# Side-chain swaps in a nanobody against a Bradyrhizobium putative type III secretion component

The target is a putative type III secretion component from Bradyrhizobium, possibly a single domain of the protein, with the sequence: MRGVMRKPDPSDDPPQHRSGPIVGSDQRDLLCALAYVYVACGQCRRALALLRLVVRARPDDVEAIRIMAYAHLANKDGAAALAAIDRLDDLDTNPASEAPLLLLRSHALRLEGQMADARRRFDQFVVARSHGGRE

The starting binder is a nanobody (VHH) of 121 residues: EVQLLESGGGLVQPGGSLRLSCAASGFTDILYYEYWVRQAPGKGPEWVSTIIPGIGPTYYADSVKGRFTISRDNSKNTLYLQMNSLRAEDTAVYYCAKGDLVRPGPDTEYRGQGTLVTVSS

This is the structural model for those sequences.
């Protein structure tokens, strides 16, 4: 579904005489959608394999990296989740991402045994999820 | 369209118990988090509890820890808040809410209309 895609890109892969990566815009959307379903079905390793293809071709693909972070958490790999979340801190400029990223980071820190930091990030999540509907 | 409907509020004596329900209807994404927020009369909203279904533990505000339990029945698509040992300061309108973990934004944040809990003798 287009829910895992960014809004339609008006420059959707303009005709190019050669495509460097094996992943064009439509293939990227299908890989991310399939990875999302694999995560929901508990097949995180398959999801990660697809997401690595996407991120290799598109290193700044924020949505793919968000799914990757979730998949690592579901796979109980806190260190890999933190690495993905660190990438998102650099790349993700959507203000609505602040609260979800803090929550994911808090859980990743708990998996890594960093309980004080996990609590601090969760407290920040509580503050950050203030938005029009709740305030 | 996703709709959240809280129920189970009411008048209860101090020390009593209530269970709040939050039934979700409509299409929802799969990778999300859910939480309860309450708003006492004349006060700002206060976060109560959060759950990440499927991957993580539950979280509670210190004011309710040990007395409240968040849970979910996936077969009924329903979020619960079990409230025990209720106190007068728990009097508030309780709202359930959902947020998307992968595609956050105003179109993927949902909040119910609220259910009133009054703790009074």
């Amino acid at each position: 579904m287009r829910g895992v895609m960014r809004k339609p890109d008006p420059s959707d892969d303009p005709p190019q005489h050669r495509s460097g990566p094996i992943v064009g815009s439509d293939q990227r959307d299908l890989l991310c959608a399939l990875a999302y379903v694999y995560v929901a079905c508990g097949q995180c390793r398959r999801a990660l394999a697809l997401l690595r293809l996407v991120v290799r071709a598109r290193p700044d693909d924020v949505e793919a990296i968000r799914i990757m972070a979730y998949a690592h958490l579901a796979n109980k790999d806190g260190a890999a989740a933190l690495a993905a979340i660190d990438r998102l801190d650099d790349l993700d400029t959507n203000p609505a991402s602040e609260a979800p990223l803090l929550l994911l980071r808090s859980h990743a820190l708990r998996l890594e045994g960093q309980m004080a930091d996990a609590r601090r990030r969760f407290d920040q999540f509580v503050v950050a999820r203030s938005h029009g509907g709740r305030e | 369209e996703v709709q959240l409907l809280e129920s189970g509020g009411g008048l209860v004596q101090p020390g009593g118990s209530l269970r709040l329900s939050c039934a979700a209807s409509g299409f929802t994404d799969i990778l999300y988090y859910e939480y309860w927020v309450r708003q006492a009369p004349g006060k700002g909203p206060e976060w109560v509890s959060t759950i990440i279904p499927g991957i993580g533990p539950t979280y509670y505000a210190d004011s309710v820890k040990g007395r409240f339990t968040i849970s979910r029945d996936n077969s009924k698509n329903t979020l619960y808040l079990q409230m025990n040992s209720l106190r007068a300061e728990d009097t508030a309108v309780y709202y359930c809410a959902k947020g998307d973990l992968v595609r956050p934004g105003p179109d993927t944040e949902y909040r119910g209309q609220g259910t009133l809990v009054t703790v009074s003798s």

Residues are numbered sequentially along each chain, not by an antibody convention. Every structure and every rise or fall in binding is a computational prediction, unconfirmed by measurement.

The site is mostly helical. In the starting complex, the binder's first complementarity-determining region, CDR1, meets target Tyr36, Val39, Ala40 and Tyr70 and also reaches Leu103 and Phe125. CDR2 lies across a target surface that includes Tyr70, Leu73, Ala74, Leu103, His107, Arg110 and Phe122. CDR3 extends from target Tyr36, Glu63 and Arg66 to the stretch between Asn94 and Leu104. In the binder's framework, Trp47 rests on target Phe122 and Val126, and Asp62 forms a salt bridge with target Arg119.

Each variant carries one swap in the binder and is compared with the reference, the best design up to that point.

## D29S

With D29S in CDR1, computed binding goes up relative to the starting design. Binder Asp29 only grazes target Tyr36, whereas serine forms a hydrogen bond with it. A small neutral hydroxyl probably suits this spot because it offers a polar partner without the cost of drawing a charge out of water. This variant becomes the reference.

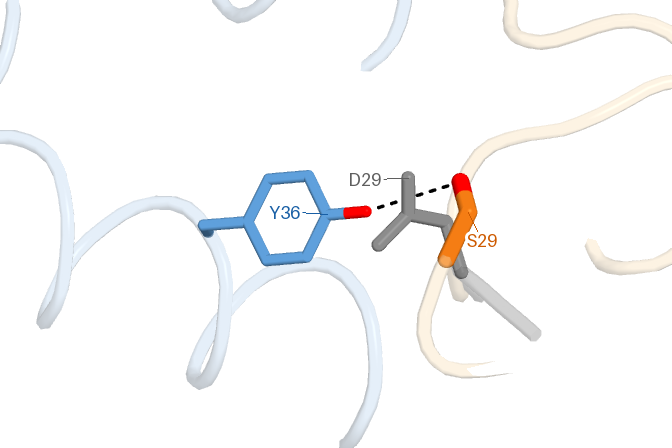
The D29S swap beside target Tyr36, with the old side chain in gray, the new one in orange and the target in blue. These views use one predicted model apiece and draw its polar contacts as dashes; some don't hold up in repeat predictions, and the text doesn't count them.

## I55L

The CDR2 swap I55L is predicted to improve binding. Isoleucine and leucine both lie against target Tyr70, Leu73, Ala74 and His107, while elsewhere binder Tyr33 trades a contact with target Pro100 for one with Arg129. The unchanged partners at position 55 do not explain the gain, although leucine, which branches farther from the backbone, may fit this largely nonpolar patch more comfortably. Leu55 is carried forward with Ser29.

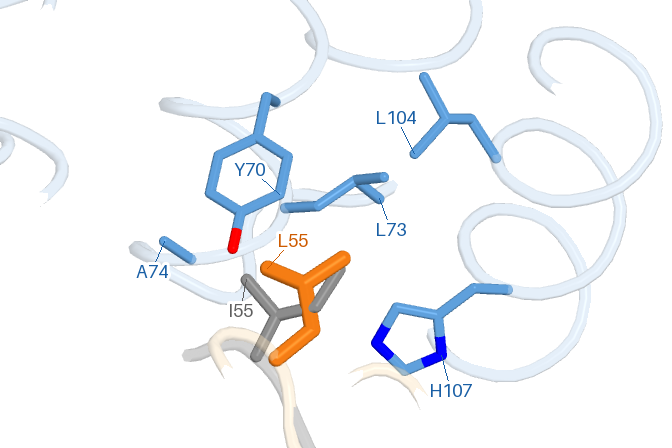
The I55L swap among target Tyr70, Leu73, Ala74, Leu104 and His107.

## R103T

R103T, in CDR3, leaves computed binding about where it was. Binder Arg103 leans on target Tyr36 and forms a salt bridge with Glu63. Threonine gives up both and merely brushes target Arg66, while binder Thr50 gains contact with target Phe122. The salt bridge seems to bring little net benefit, as is common where water competes for the charges. The reference keeps Arg103.

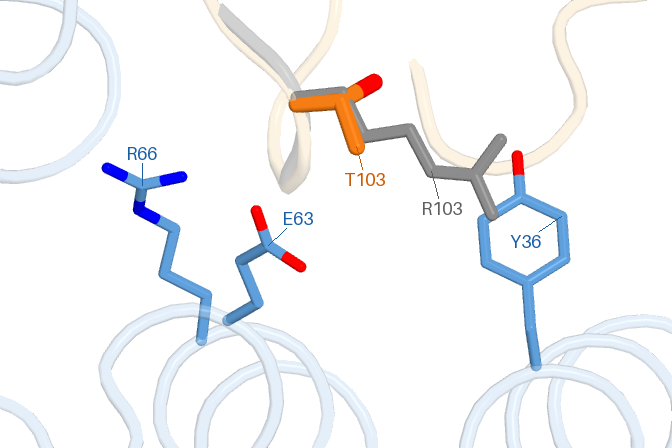
The R103T swap with target Tyr36, Glu63 and Arg66.

## T50Y

T50Y, in CDR2, is predicted to be harmful. Binder Thr50 makes only glancing contact with target Leu103, Phe122 and Phe125, and tyrosine settles against Leu103 and Phe122. The closer contact does not account for the loss; the ring may carry a cost in fit within this version of the loop. Thr50 stays.

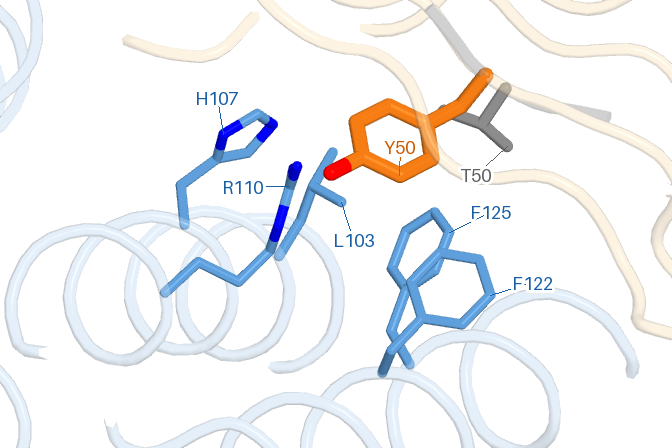
The T50Y swap near target Leu103, His107, Arg110, Phe122 and Phe125.

## P57A

P57A, also in CDR2, is predicted to be helpful. Alanine touches target His107 just as proline does, and the differences appear around it. Binder Thr50 gains contact with target Phe122, the backbone of binder Thr58 hydrogen-bonds to target Arg110, and binder Tyr59 hydrogen-bonds to the backbone of target His107. Binder Tyr33 loses its contact with target Arg129.

Proline restricts the backbone, so its removal plausibly lets the neighbouring residues settle against the target helix. Ala57 joins Ser29 and Leu55 in the reference.

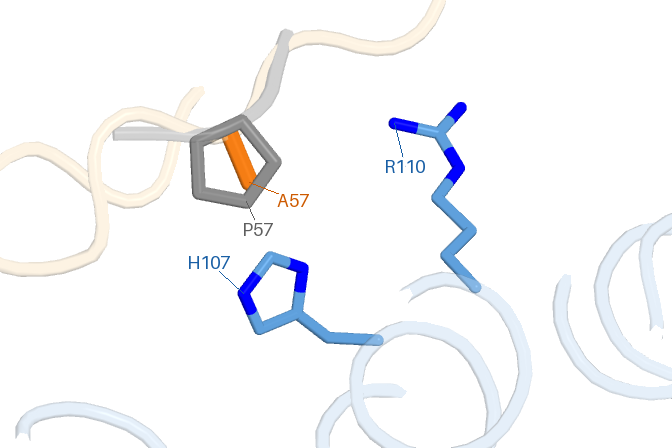
The P57A swap beside target His107 and Arg110.

## L31R

Computed binding goes down sharply with L31R in CDR1. Binder Leu31 fits among target Tyr36, Val39, Ala40 and Tyr70. Arginine retains the backbone hydrogen bond to Tyr36 and still lies against that residue, but loses the others. Binder Ala57 and Tyr59 also lose their links to target His107. The likely cause is that a long, charged side chain cannot cover this hydrophobic patch as leucine does. The swap is set aside.

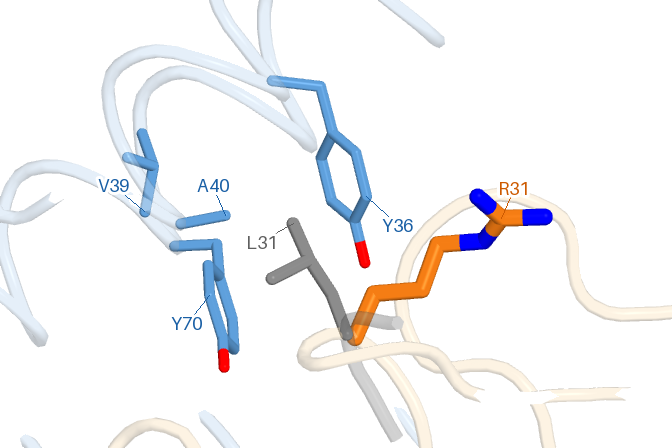
The L31R swap among target Tyr36, Val39, Ala40 and Tyr70.

## E34M

E34M, in CDR1, is predicted to be harmless but brings no gain. Neither glutamate nor methionine makes a lasting contact with the target, which probably explains why removing the charge matters so little. The reference retains Glu34.

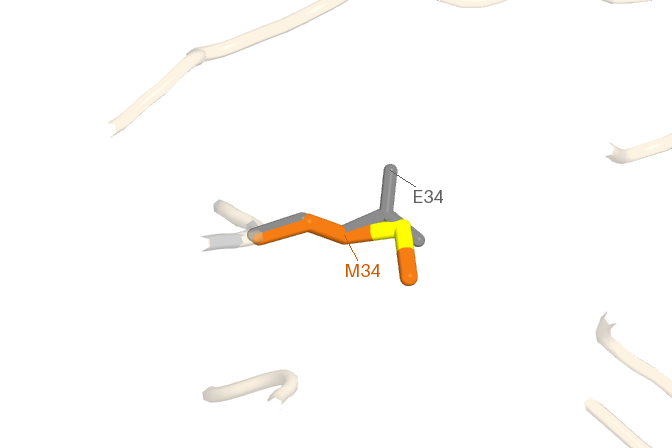
The E34M swap, with no target residue near enough to be drawn.

## L55Y

L55Y is predicted to impair binding severely. Tyrosine meets the same target residues as leucine: Tyr70, Leu73, Ala74 and His107. Around it, binder Ile52 and the backbone of Gly54 gain interactions with target Tyr70, and binder Val102 reaches target Glu63. However, binder Thr50 leaves target Phe122, binder Leu101 leaves target Pro100, and binder Tyr59 loses its hydrogen bond to the target backbone.

These scattered changes suggest that the larger ring is accommodated at the expense of fit elsewhere. Leu55 remains.

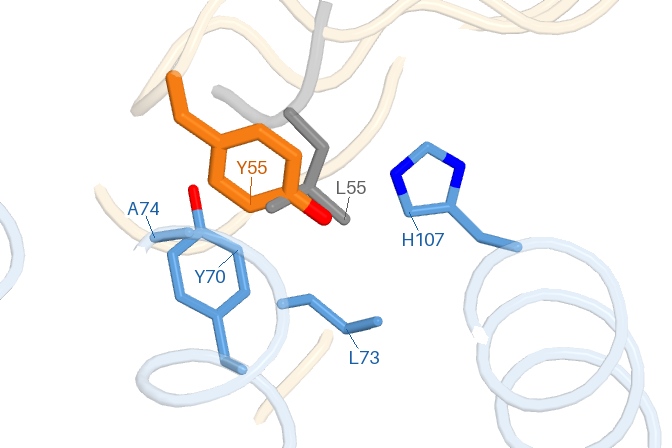
The L55Y swap against target Tyr70, Leu73, Ala74 and His107.

## T50W

With T50W, computed binding goes down. In the present reference, binder Thr50 rests on target Leu103 and Phe122. Tryptophan keeps Phe122 but exchanges Leu103 for Phe125, and the hydrogen bond from binder Tyr59 to the backbone of target His107 disappears. The bulky indole may be awkward to house here, even beside aromatic partners. The reference is unchanged.

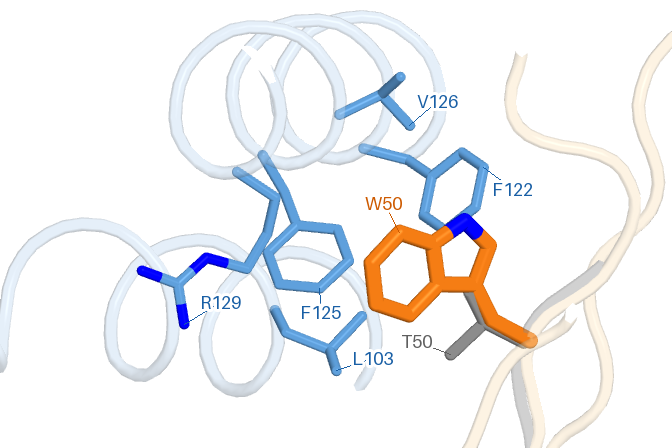
The T50W swap with target Leu103, Phe122, Phe125, Val126 and Arg129.

## P104D

The CDR3 swap P104D is predicted to be harmful. Binder Pro104 nestles against target Arg66, Ala96, Ser97 and Pro100, and its backbone hydrogen-bonds to Asn94. Aspartate replaces all of this with a salt bridge to Arg66, while neighbouring binder Arg103 loses its interactions with target Tyr36 and Glu63. The new charge pair apparently cannot make up for proline's close fit and its likely role in shaping the loop. Pro104 is retained.

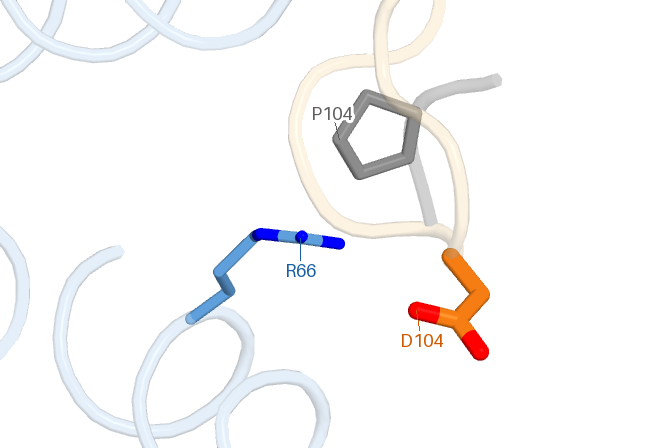
The P104D swap near target Arg66, with the old binder laid onto the new pose.

## I30V

I30V, in CDR1, makes no appreciable difference to computed binding. Valine preserves isoleucine's contacts with target Tyr36 and Ala40, along with the backbone hydrogen bond to Tyr36. Elsewhere, binder Tyr33 gains target Arg129 and binder Arg103 loses target Tyr36. The extra carbon of isoleucine appears dispensable, but Ile30 stays in the reference.

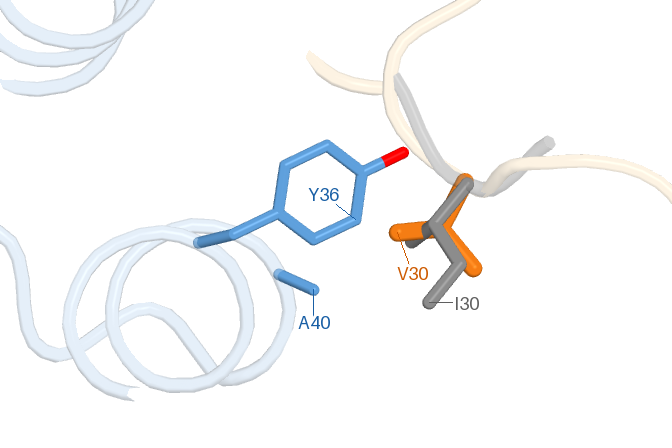
The I30V swap beside target Tyr36 and Ala40.

## L55N

Computed binding goes down steeply with L55N. Asparagine touches target Ala74 and hydrogen-bonds to its backbone, but abandons leucine's contacts with Tyr70, Leu73 and His107. The binder shifts on the target: its Ala57, Thr58 and Tyr59 lose interactions with target His107, Arg110 and Leu103, respectively, while its Tyr33 and Ile52 pick up target Pro100 and Tyr70.

A short polar amide is probably a poor cover for this patch. Taken with the isoleucine and tyrosine results, this suggests that both nonpolar character and shape matter at position 55. The swap is not kept.

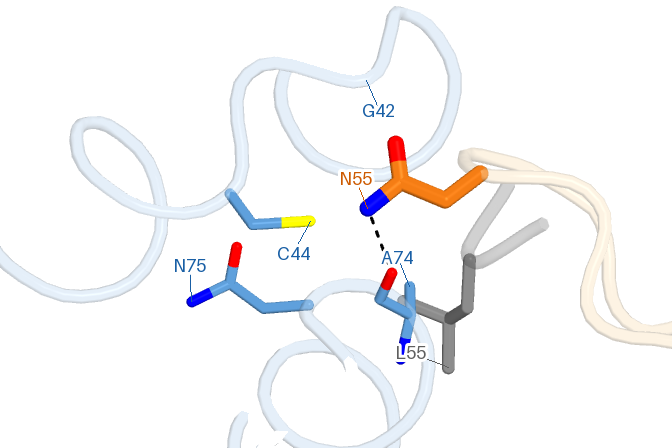
The L55N swap near target Gly42, Cys44, Ala74 and Asn75, with the old binder laid onto the new pose.

## Y59P

Y59P, in CDR2, is predicted to impair binding. Binder Tyr59 spans target Leu103, Arg110 and Phe122 and hydrogen-bonds to the backbone of His107, whereas proline reaches only Phe122. Binder Thr58 loses its hydrogen bond to target Arg110, and binder Val102 and Arg103 no longer rest on target Arg66 and Tyr36, respectively. Both the missing ring and proline's backbone constraint could contribute, and this variant cannot separate them. Tyr59 stays.

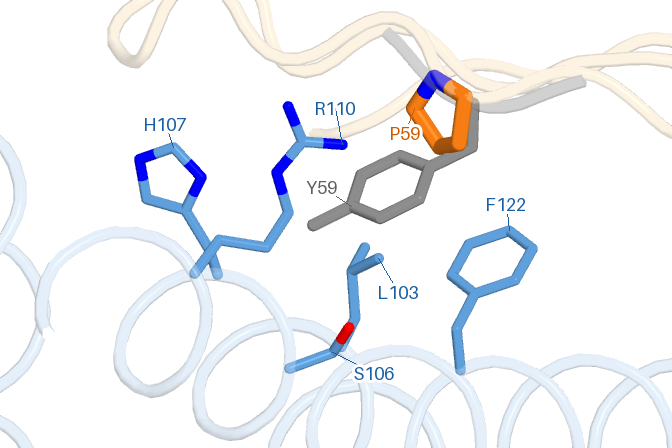
The Y59P swap among target Leu103, Ser106, His107, Arg110 and Phe122.

## T50Y in the presence of Ala57

Made in the reference that now carries Ala57, T50Y is predicted to be harmless, though no better than threonine. Tyrosine lies against target Phe122 and Phe125, where threonine meets Leu103 and Phe122. Binder Leu101 gains contact with target Leu103, and binder Tyr59 loses its hydrogen bond to the backbone of target His107.

The same swap is predicted to be harmful alongside Pro57, so tolerance of a ring here seems to depend on the surrounding loop. Because T50W loses the same hydrogen bond, that loss alone is unlikely to explain tryptophan's poorer result. The reference keeps Thr50.

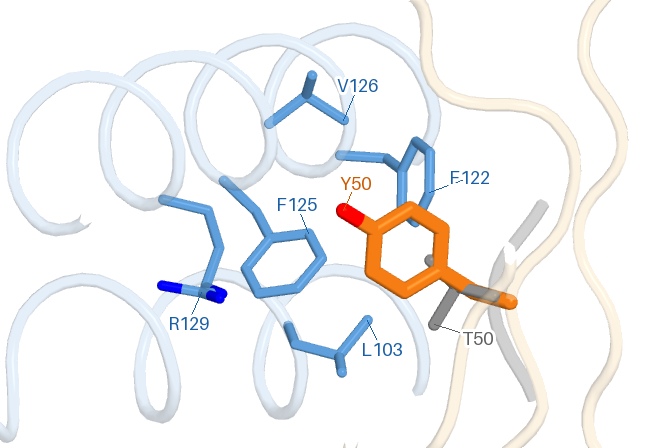
The T50Y swap with target Leu103, Phe122, Phe125, Val126 and Arg129.

## T50V

Computed binding holds steady with T50V. Valine has nearly the shape of threonine, with a methyl in place of the hydroxyl, and touches the same target residues, Leu103 and Phe122. The hydroxyl therefore seems unnecessary, and a compact branched side chain appears sufficient. The swap is not carried forward.

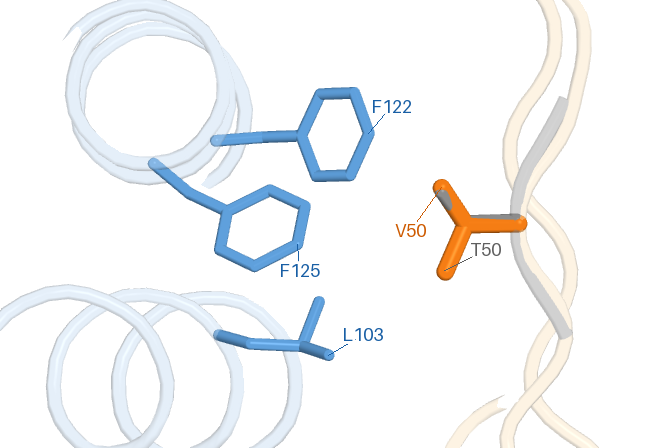
The T50V swap beside target Leu103, Phe122 and Phe125.

## Y59L

With Y59L, computed binding goes down. Like proline, leucine keeps only target Phe122, losing Leu103, Arg110 and the hydrogen bond to the His107 backbone. Binder Ala57 also parts from target His107, and binder Thr58 from target Arg110. Since leucine imposes no unusual backbone constraint, the two swaps together point to the reach and flat surface of tyrosine as the useful features. Tyr59 is retained.

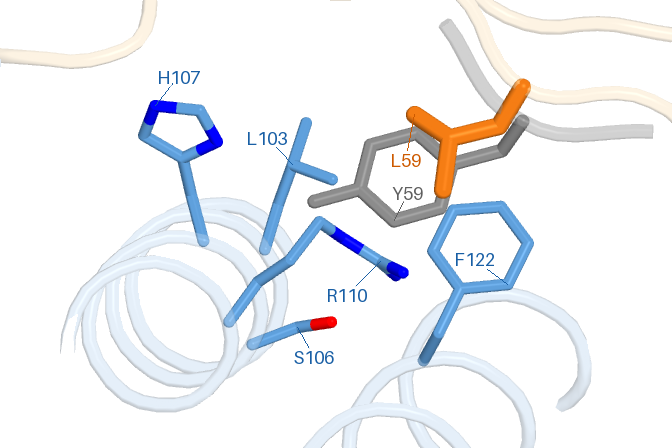
The Y59L swap among target Leu103, Ser106, His107, Arg110 and Phe122.

## R103L

R103L is predicted to be neutral for binding. The new leucine lies against target Tyr36 and Glu63 but cannot form arginine's salt bridge, and binder Leu101 gains contact with the target's own Leu103. As with threonine, the result suggests that binder position 103 does not need a positive charge. Arg103 remains in the reference.

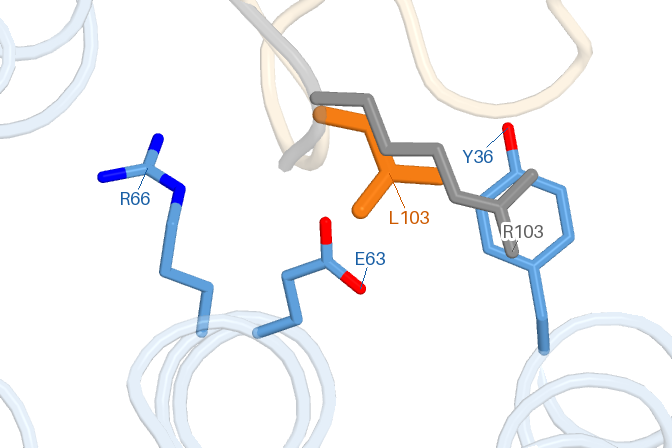
The R103L swap with target Tyr36, Glu63 and Arg66.

## Y33N

The CDR1 swap Y33N is predicted to be very harmful. Binder Tyr33 bridges target Leu103 and Phe125, while asparagine reaches only Leu103. Binder Thr50 and Ala57 lose their contacts with target Phe122 and His107, respectively. Binder Tyr59 now hydrogen-bonds to the side chain of target His107 instead of its backbone, and binder Asp100 gains a hydrogen bond to target Tyr36. These polar interactions apparently cannot replace an aromatic ring that covers hydrophobic surface and may help seat CDR2. Tyr33 is kept.

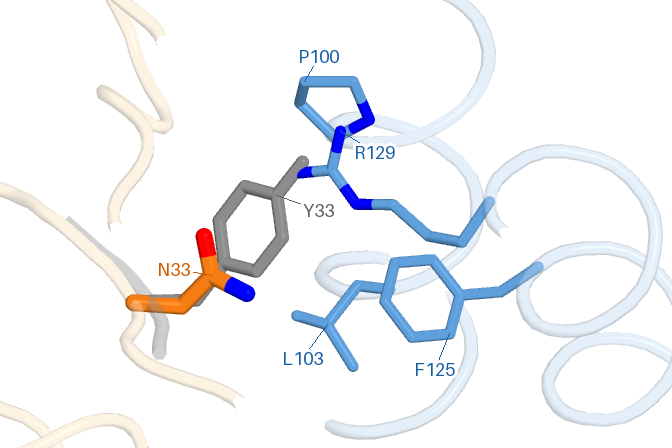
The Y33N swap near target Pro100, Leu103, Phe125 and Arg129.

## D29S, I55L and P57A together

The best design of the series combines D29S, I55L and P57A. Its computed binding is far better than that of the starting nanobody, and its interface is modelled with confidence.

Its sequence is: EVQLLESGGGLVQPGGSLRLSCAASGFTSILYYEYWVRQAPGKGPEWVSTIIPGLGATYYADSVKGRFTISRDNSKNTLYLQMNSLRAEDTAVYYCAKGDLVRPGPDTEYRGQGTLVTVSS

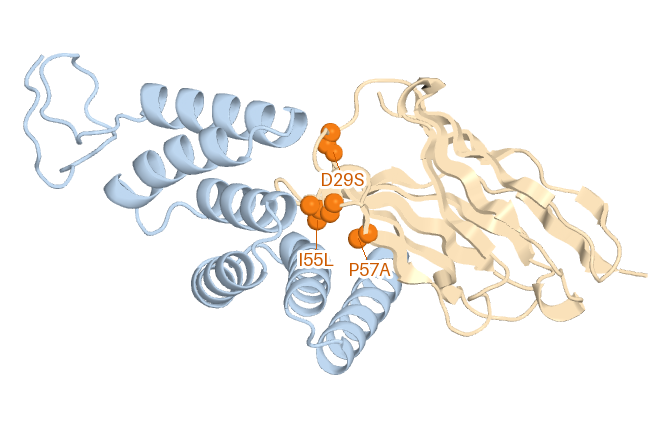
The whole final complex, with the target in pale blue, the binder in pale orange and the side chains changed by D29S, I55L and P57A as orange spheres.

Against this target, the predictions favor well-fitted nonpolar and aromatic side chains on the helical surface. Binder Leu31 covers the patch around target Val39 and Ala40, and binder Leu55 covers the one around target Leu73 and Ala74. Tyrosines are favored at binder positions 33 and 59, where they flank target Leu103 and reach Phe125 and Phe122, respectively. The preferred residue is proline at binder position 104 but alanine at 57, and serine at 29 supplies a hydrogen bond to target Tyr36.

The predictions allow more freedom elsewhere in the binder: valine serves at 30 and 50, methionine at 34, and threonine or leucine at 103. They disfavor arginine at 31, a short polar side chain at 33 or 55, an aromatic ring at 55, loss of the ring at 59 and aspartate at 104, while a large ring at 50 is at best neutral. Above all, they argue against giving up a close hydrophobic fit in exchange for a new hydrogen bond or salt bridge.